# Designing a nanobody against a Lentisphaera protein

The target is the copper amine oxidase-like N-terminal domain-containing protein from Lentisphaera.

Target sequence: MRKNILIFALLSALSFSCINTPANLKNEEGQYVARNGKVIVHLDKQATDLFYPSLKYLADDLGAQITYSSKTKLAMQGKLDKGYEVSIELEQKLKSVCEVRVYSSRHKKPNDILSNQVISELLPLLQ

Starting nanobody, numbered sequentially along the chain: QVQLQESGGGLVQAGGSLRLSCAASGNLDEDDVIGWYRQAPGKEREFVAAIASQVSKVYADSVKGRFTISRDNAKNTVYLQMNSLKPEDTAVYYCASTNDKYWGQGTQVTVSS

Predicted starting complex, target first:
């Protein structure tokens, strides 16, 4: 399986979509919500400090089989049963602000439910 | 090439409000995050708030609940609404773009007791 090339191509496409339509990142109750399988949040943290906590969440708490991780690219992906996949990207946007991008799919189709679960469980661990 | 210009600073009594503006000229990337920092005399510059979209925002703990950041894409301007101001909020406020590549000249906010 050529995990690295396929994973990065998907992640690049997700980044473009999230920026163009940000209106559904939080609902009226202030909860983060995915749109087209994607959810993006911002934290006053360093992306390099968040890499291993995010990887640990994906492997240990979510229970995904890690199929890709790169500390240099600040990106990771894991697989779950029944065709689910999760990708997490981290990027330093300001000196003090990290962007966390989560994308989930099932059978290669965007999955909002899993992305909502991931961000709701992950964010408390990163703060 | 992007240029940022802050405005809206001034003198205000404790408990008052001010609205700062950060106008960007030139082409910001749609991926850009715009943030506010502040620096009081003799102190290091500190993070205040940032916005990537109308729903993707982050605030420093010291200002959460009092300050609101917003973005008007039509005017290419980011706003910082500062309510319930305290003397501790006295500082020069700067806006900055992604990777701290562009900074404005700063606007003074002074909160008197």
């Amino acid at each position: 399986m050529r995990k690295n090339i396929l994973i990065f191509a998907l992640l690049s496409a997700l980044s473009f979509s999230c920026i163009n339509t940000p209106a559904n990142l939080k609902n009226e109750e202030g909860q983060y919500v995915a749109r087209n399988g994607k959810v993006i949040v911002h934290l006053d943290k360093q992306a390099t400090d968040l890499f291993y906590p995010s990887l640990k969440y994906l492997a240990d708490d979510l229970g995904a089989q890690i199929t890709y991780s790169s500390k240099t690219k600040l990106a990771m992906q894991g697989k779950l049963d029944k065709g689910y996949e999760v990708s997490i990207e981290l990027e330093q946007k300001l000196k003090s602000v990290c962007e966390v991008r989560v994308y989930s799919s099932r059978h290669k189709k965007p999955n909002d439910i899993l992305s909502n679960q991931v961000i709701s469980e992950l964010l408390p661990l990163l703060q | 090439q992007v240029q940022l210009q802050e405005s809206g600073g001034g003198l205000v009594q404790a408990g008052g409000s001010l609205r700062l503006s950060c106008a960007a000229s030139g082409n910001l990337d749609e991926d850009d995050v715009i943030g506010w920092y502040r620096q009081a005399p003799g102190k290091e510059r500190e993070f205040v708030a940032a916005i990537a979209s109308q729903v993707s925002k982050v605030y420093a703990d010291s200002v959460k609940g009092r300050f609101t950041i917003s973005r008007d894409n039509a005017k290419n301007t980011v706003y910082l609404q500062m309510n319930s101001l305290k003397p501790e909020d006295t500082a020069v406020y700067y806006c900055a773009s992604t990777n701290d590549k562009y900074w404005g000249q700063g606007t003074q906010v002074t909160v008197s007791s």

All structures and binding outcomes here come from computation, not from measurement.

## CDR2 and the surrounding binding face

What happens when the nanobody's CDR2 takes A52→P and S53→M?

Prediction: The modelled interface deteriorates sharply. Binder A52 rests against target H42, while binder S53 has no steady partner. The mutant finds no reliable binding position, perhaps because proline constrains the loop, though methionine may share the blame.

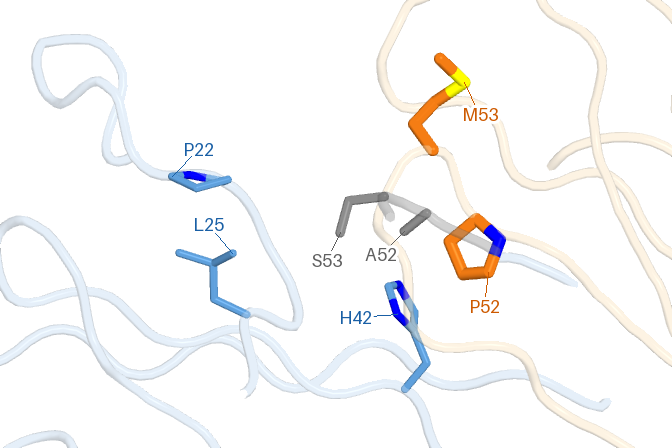
A52→P and S53→M near target P22, L25 and H42, with old side chains gray, new ones orange and target residues blue. Throughout, dashed lines are the polar contacts of just the one model drawn; the text goes by what most predictions agree on, which may be fewer bonds.

How does the starting design respond to V33→K and V58→R?

Prediction: Predicted affinity falls steeply. Binder V33 lies against target K93 and L94, and binder V58 against target H42, L43 and D44. No convincing complex forms, suggesting that long, charged side chains fit these patches poorly.

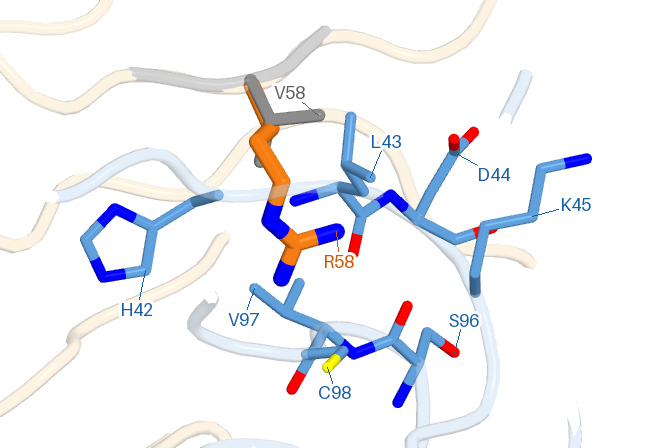
V58→R, overlaid on the earlier pose, beside target H42, L43 and D44.

What about V33→E with S56→L?

Prediction: The pair is predicted to be very harmful. Glutamate puts charge where valine meets target L94, and leucine lacks the hydroxyl that binder S56 offers for its hydrogen bond to target H42. The binder's placement becomes uncertain.

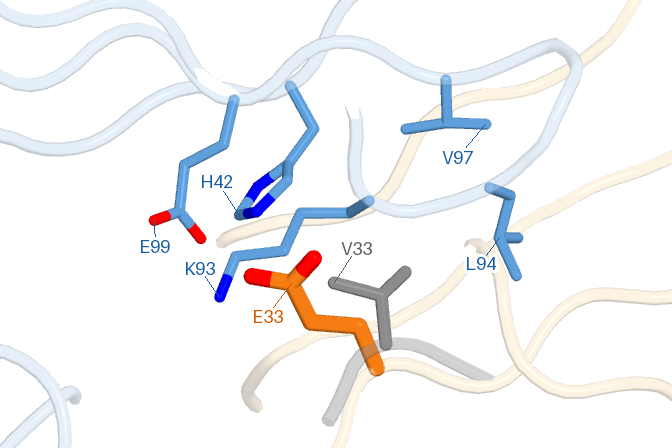
V33→E, overlaid on the earlier pose, near target K93, L94 and E99.

Where do S56→F and T98→Q lead?

Prediction: They are predicted to destabilize the complex greatly, leaving no dependable pose. Phenylalanine also gives up the serine hydroxyl, while glutamine lengthens a side chain that sits against target K93.

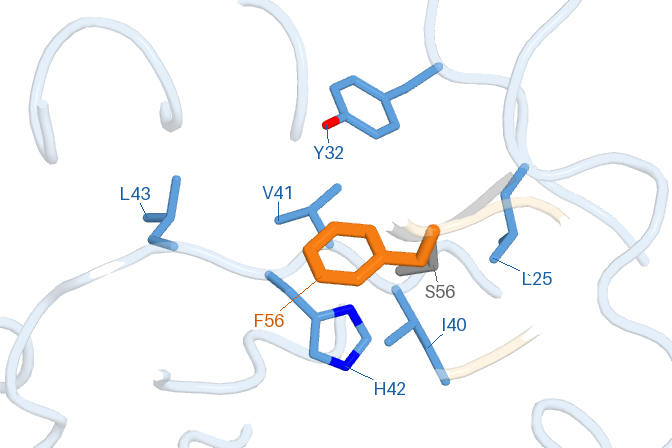
S56→F, overlaid on the earlier pose, near target I40, V41 and H42.

What if two acids are replaced, through E30→Y and D100→I?

Prediction: Modelled binding is much diminished, and the binder cannot be placed reliably. Its E30 only grazes target I19 and N20, but its D100 rests on target K95 and hydrogen-bonds to that residue's backbone, making D100 the likelier loss.

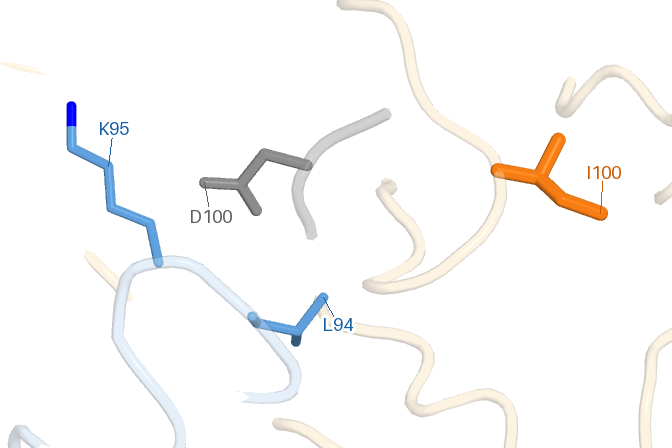
D100→I, overlaid on the earlier pose, beside target L94 and K95.

How do V58→N and T98→E fare?

Prediction: Predicted affinity drops far below that of the starting design, still the incumbent. No clear pose emerges. Asparagine may replace valine's nonpolar packing on target H42, L43 and D44 poorly, and an acid near target K93 does not rescue the pair.

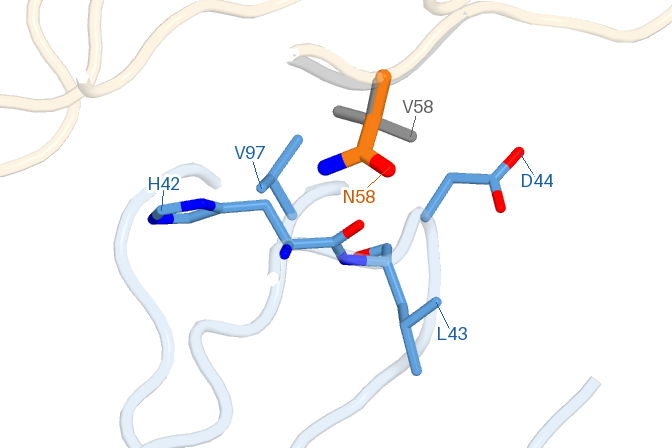
V58→N, overlaid on the earlier pose, near target H42, L43, D44 and V97.

## The loop facing target N24 and H42

What comes of Q54→E and V55→N?

Prediction: The modelled interface improves, and this design becomes the incumbent. Binder V55 only brushes target L25 and K26, whereas N55 lies against target N24 and K26 and hydrogen-bonds to the N24 backbone. Target N24 also gains a hydrogen bond from binder S53 and packing from binder S56. Position 54 has no steady contact either way, so asparagine's amide is the likelier contributor, although it is not tested alone.

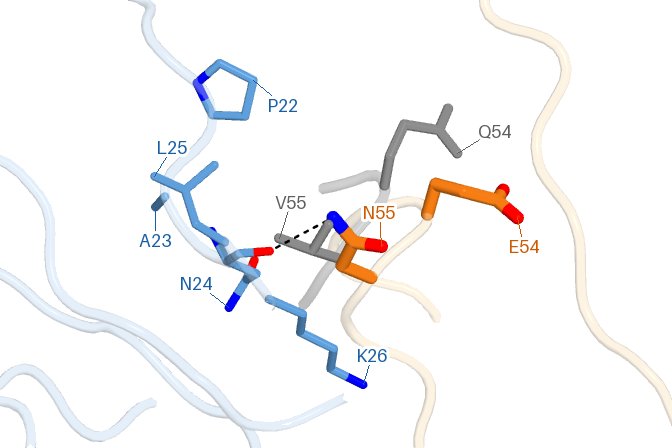
V55→N and Q54→E near target N24, L25 and K26.

On this new background, what do I34→V and S53→G do?

Prediction: They are predicted to diminish binding. Either residue at binder position 34 only skims target L94. Glycine loses the hydrogen bond from position 53 to target N24, and binder N55 lets go of N24 too, possibly because the loop loosens.

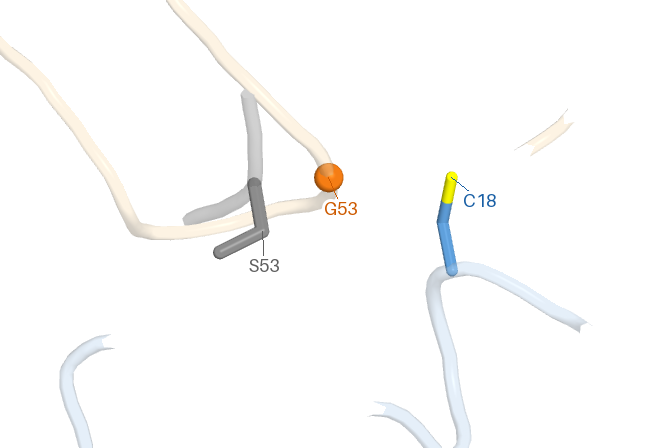
S53→G with target C18, the old binder overlaid on the new pose.

What follows from D29→S and A52→G?

Prediction: Predicted affinity rises, and both mutations join the incumbent. Binder position 29 has no steady partner before or after. Glycine touches target H42 less than alanine does, but binder V33 now reaches H42, binder S56 bonds to its backbone, and binder V58 meets target V97. Removing a methyl group may let these neighbours settle closer, though the mutations are not separated. The gain comes even as binder S53 and N55 lose their hold on target N24.

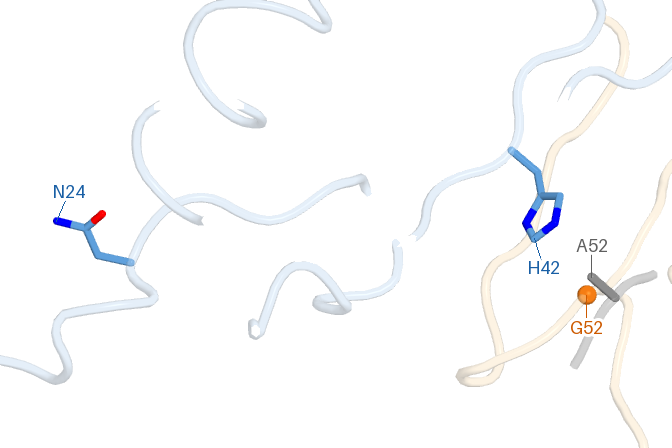
A52→G beside target N24 and H42.

What if G52→A restores the methyl group, alongside S56→N?

Prediction: The complex is predicted to be much less stable. Binder A52 leans on target H42 again, and binder N56 hydrogen-bonds to target N24, I40 and H42. But the pose shifts: although binder T98 gains a bond to the target K93 backbone, binder N99 and D100 lose theirs to the backbones of target K93 and K95. Local gains seem to come at a cost elsewhere.

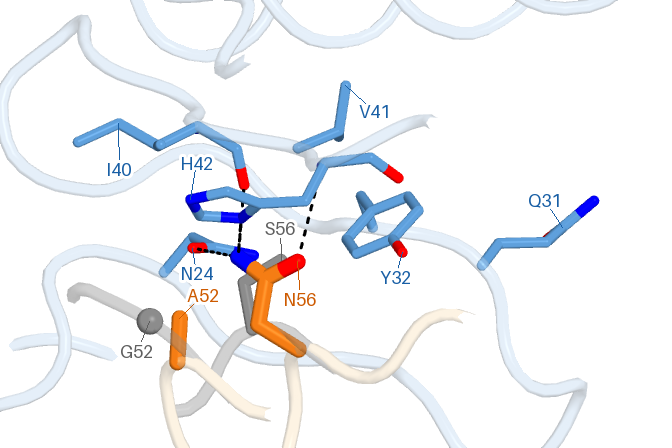
S56→N and G52→A near target N24, I40 and H42.

And how does G52→A fare with K57→T?

Prediction: The modelled interface deteriorates badly. Threonine loses lysine's faint touch on target H42. Alanine regains its packing there, but H42 loses binder V33 and its backbone bond to binder S56. New contacts with target N24 and K93 apparently do not compensate. This supports a preference for glycine at 52 without proving it.

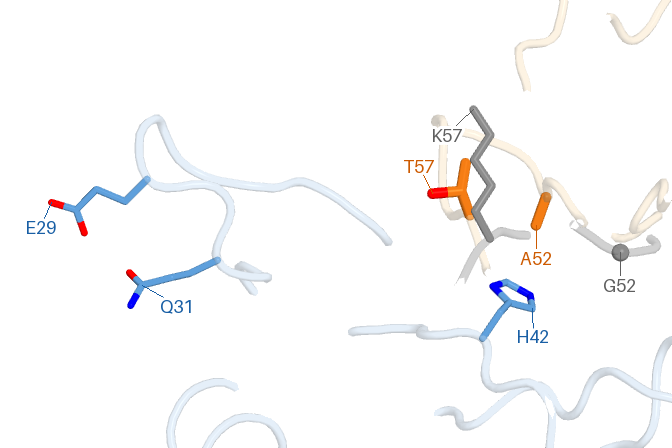
K57→T and G52→A near target E29, Q31 and H42.

What do two rings, N55→Y and S56→H, bring?

Prediction: They bring a large fall in predicted affinity. Binder position 55 has no steady contact in either design. Histidine lies against target N24, Y32 and H42 and still hydrogen-bonds to H42, but lacks serine's bond to the H42 backbone, which may matter more than added packing.

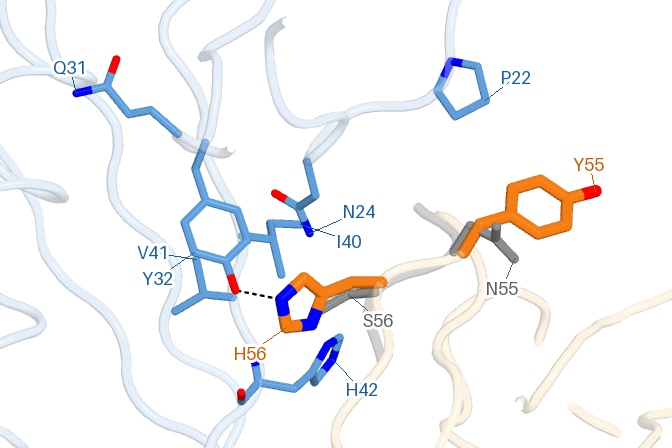
S56→H and N55→Y near target N24, Y32 and H42.

## Around target K93 to V97 and the H42 strand

What is the effect of A50→V with N99→Y?

Prediction: Computed binding weakens greatly, with no trustworthy pose. Binder A50 lightly touches target L94 and V97, and binder N99 pairs backbone to backbone with target K93. Extra bulk at either position might disturb that close approach.

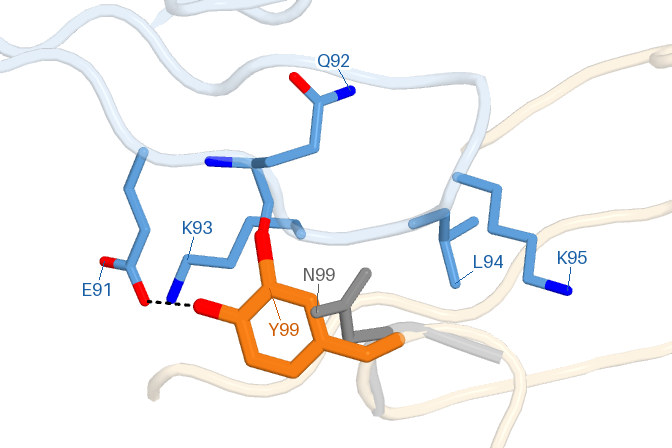
N99→Y near target Q92, K93 and L94.

How does the incumbent take D31→A and V58→Q?

Prediction: The mutations are predicted to be highly harmful, and the binder's position is unresolved. Binder D31 bonds to target K93 through its own backbone, which alanine could in principle preserve. Suspicion therefore falls more on polar glutamine replacing valine against target L43 and V97.

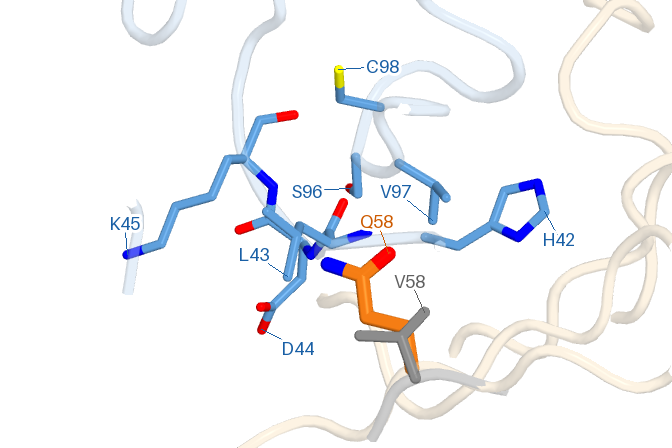
V58→Q, overlaid on the earlier pose, near target L43, D44 and V97.

What happens with V58→Y and N99→L?

Prediction: The modelled interface is far poorer. Tyrosine adds a hydrogen bond to target D44 but loses target V97. Leucine keeps the backbone pairing with target K93 and adds packing around it. Meanwhile, binder Y37 loses its bond to the target S96 backbone, and binder F47 leaves target D44 and S96. These framework losses may outweigh the gains.

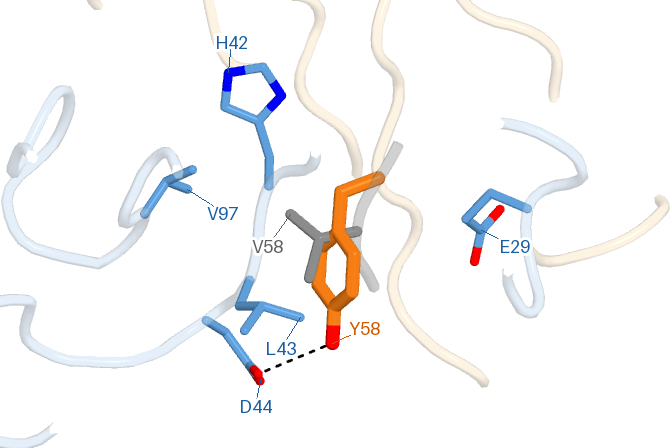
V58→Y beside target H42, L43, D44 and V97.

What do T98→W and D100→S do in CDR3?

Prediction: Predicted affinity plunges, and no credible pose remains. Binder T98 now only grazes target K93 and L94, but that need not mean there is room for tryptophan. Serine may also fail to reproduce aspartate's hold on target K95.

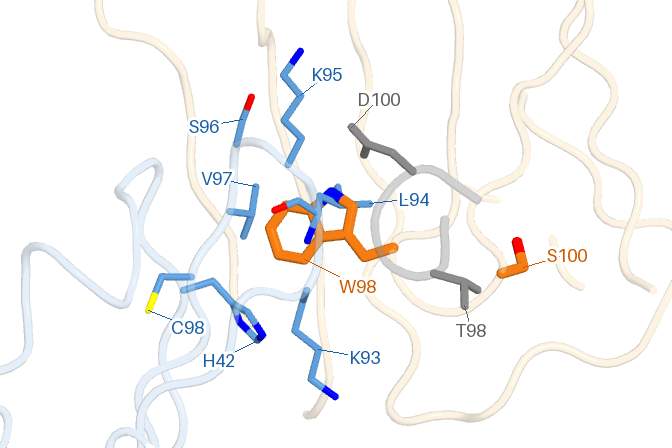
T98→W and D100→S, overlaid on the earlier pose, near target K93, L94 and K95.

What if two glycines gain side chains, through G35→R and G52→F?

Prediction: This is predicted to destabilize the complex severely. The glycines sit in glancing contact with target L94 and H42, respectively. Large replacements probably crowd the interface, though there is no reliable pose to confirm it.

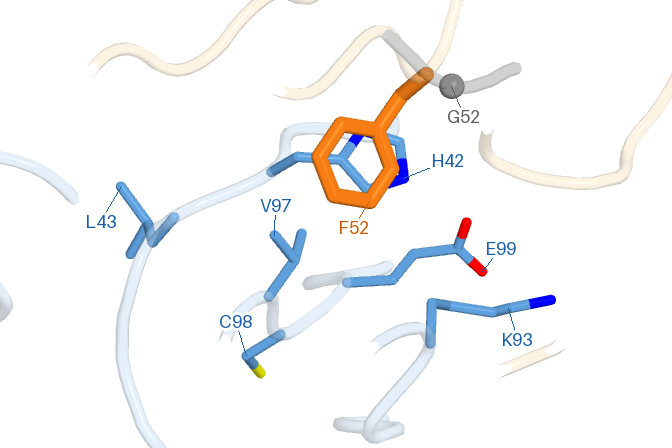
G52→F, overlaid on the earlier pose, near target H42, V97 and E99.

How about G52→S with S56→D?

Prediction: Modelled binding diminishes drastically, and the binder has no settled position. Serine adds bulk beside target H42, while aspartate replaces a hydroxyl with a charged group that normally cannot donate a hydrogen bond. Either could be responsible.

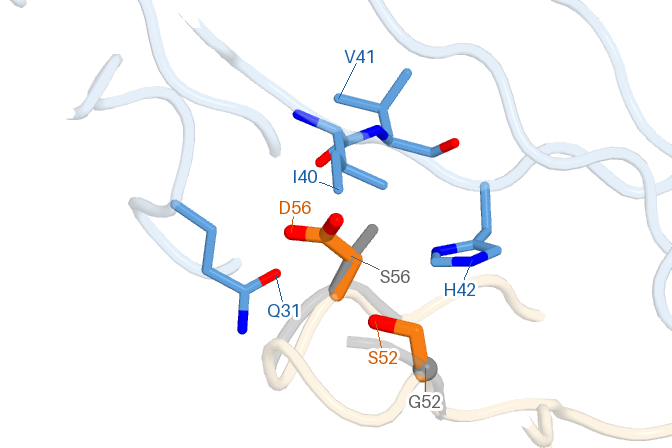
S56→D and G52→S, overlaid on the earlier pose, near target I40, V41 and H42.

## The interface as a whole

The best design carries D29→S, A52→G, Q54→E and V55→N. Its predicted binding is far better than the starting design's, with moderate confidence in the modelled interface.

Final sequence: QVQLQESGGGLVQAGGSLRLSCAASGNLSEDDVIGWYRQAPGKEREFVAAIGSENSKVYADSVKGRFTISRDNAKNTVYLQMNSLKPEDTAVYYCASTNDKYWGQGTQVTVSS

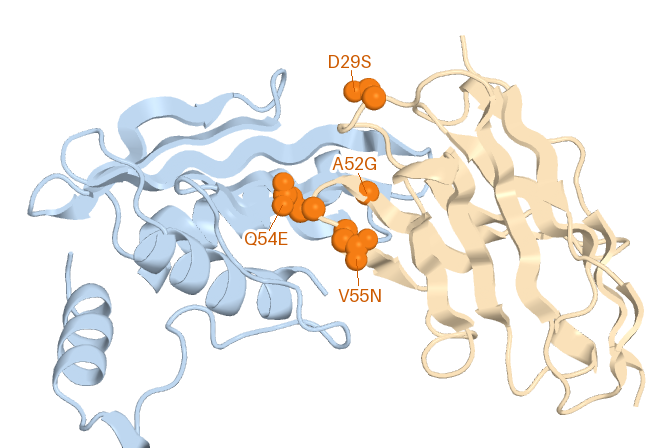
The final complex, with the target pale blue, the binder pale orange and side chains that differ from the start as orange spheres.

The predictions favor a binder that holds both target H42 to D44 and target K93 to V97. They favor compact, nonpolar valines at binder positions 33 and 58 to bridge these stretches, a small serine at 56 to hydrogen-bond with target H42, and glycine at 52, apparently to leave room. In the binder's framework, aromatic Y37 and F47 engage target S96. The backbones of binder D31 and N99 bond to target K93, and an aspartate at binder position 100 holds target K95.

Binder S29, E54 and N55 belong to the favored design, but its final contacts do not explain their value. Because every mutation comes paired, preferences at single positions remain inferences. Within that limit, the predictions argue against charge at binder position 33, polar or bulky residues at 58, anything larger at 52 or 56, and new contacts gained at the expense of hydrogen bonds to the backbones of target H42, K93, K95 and S96.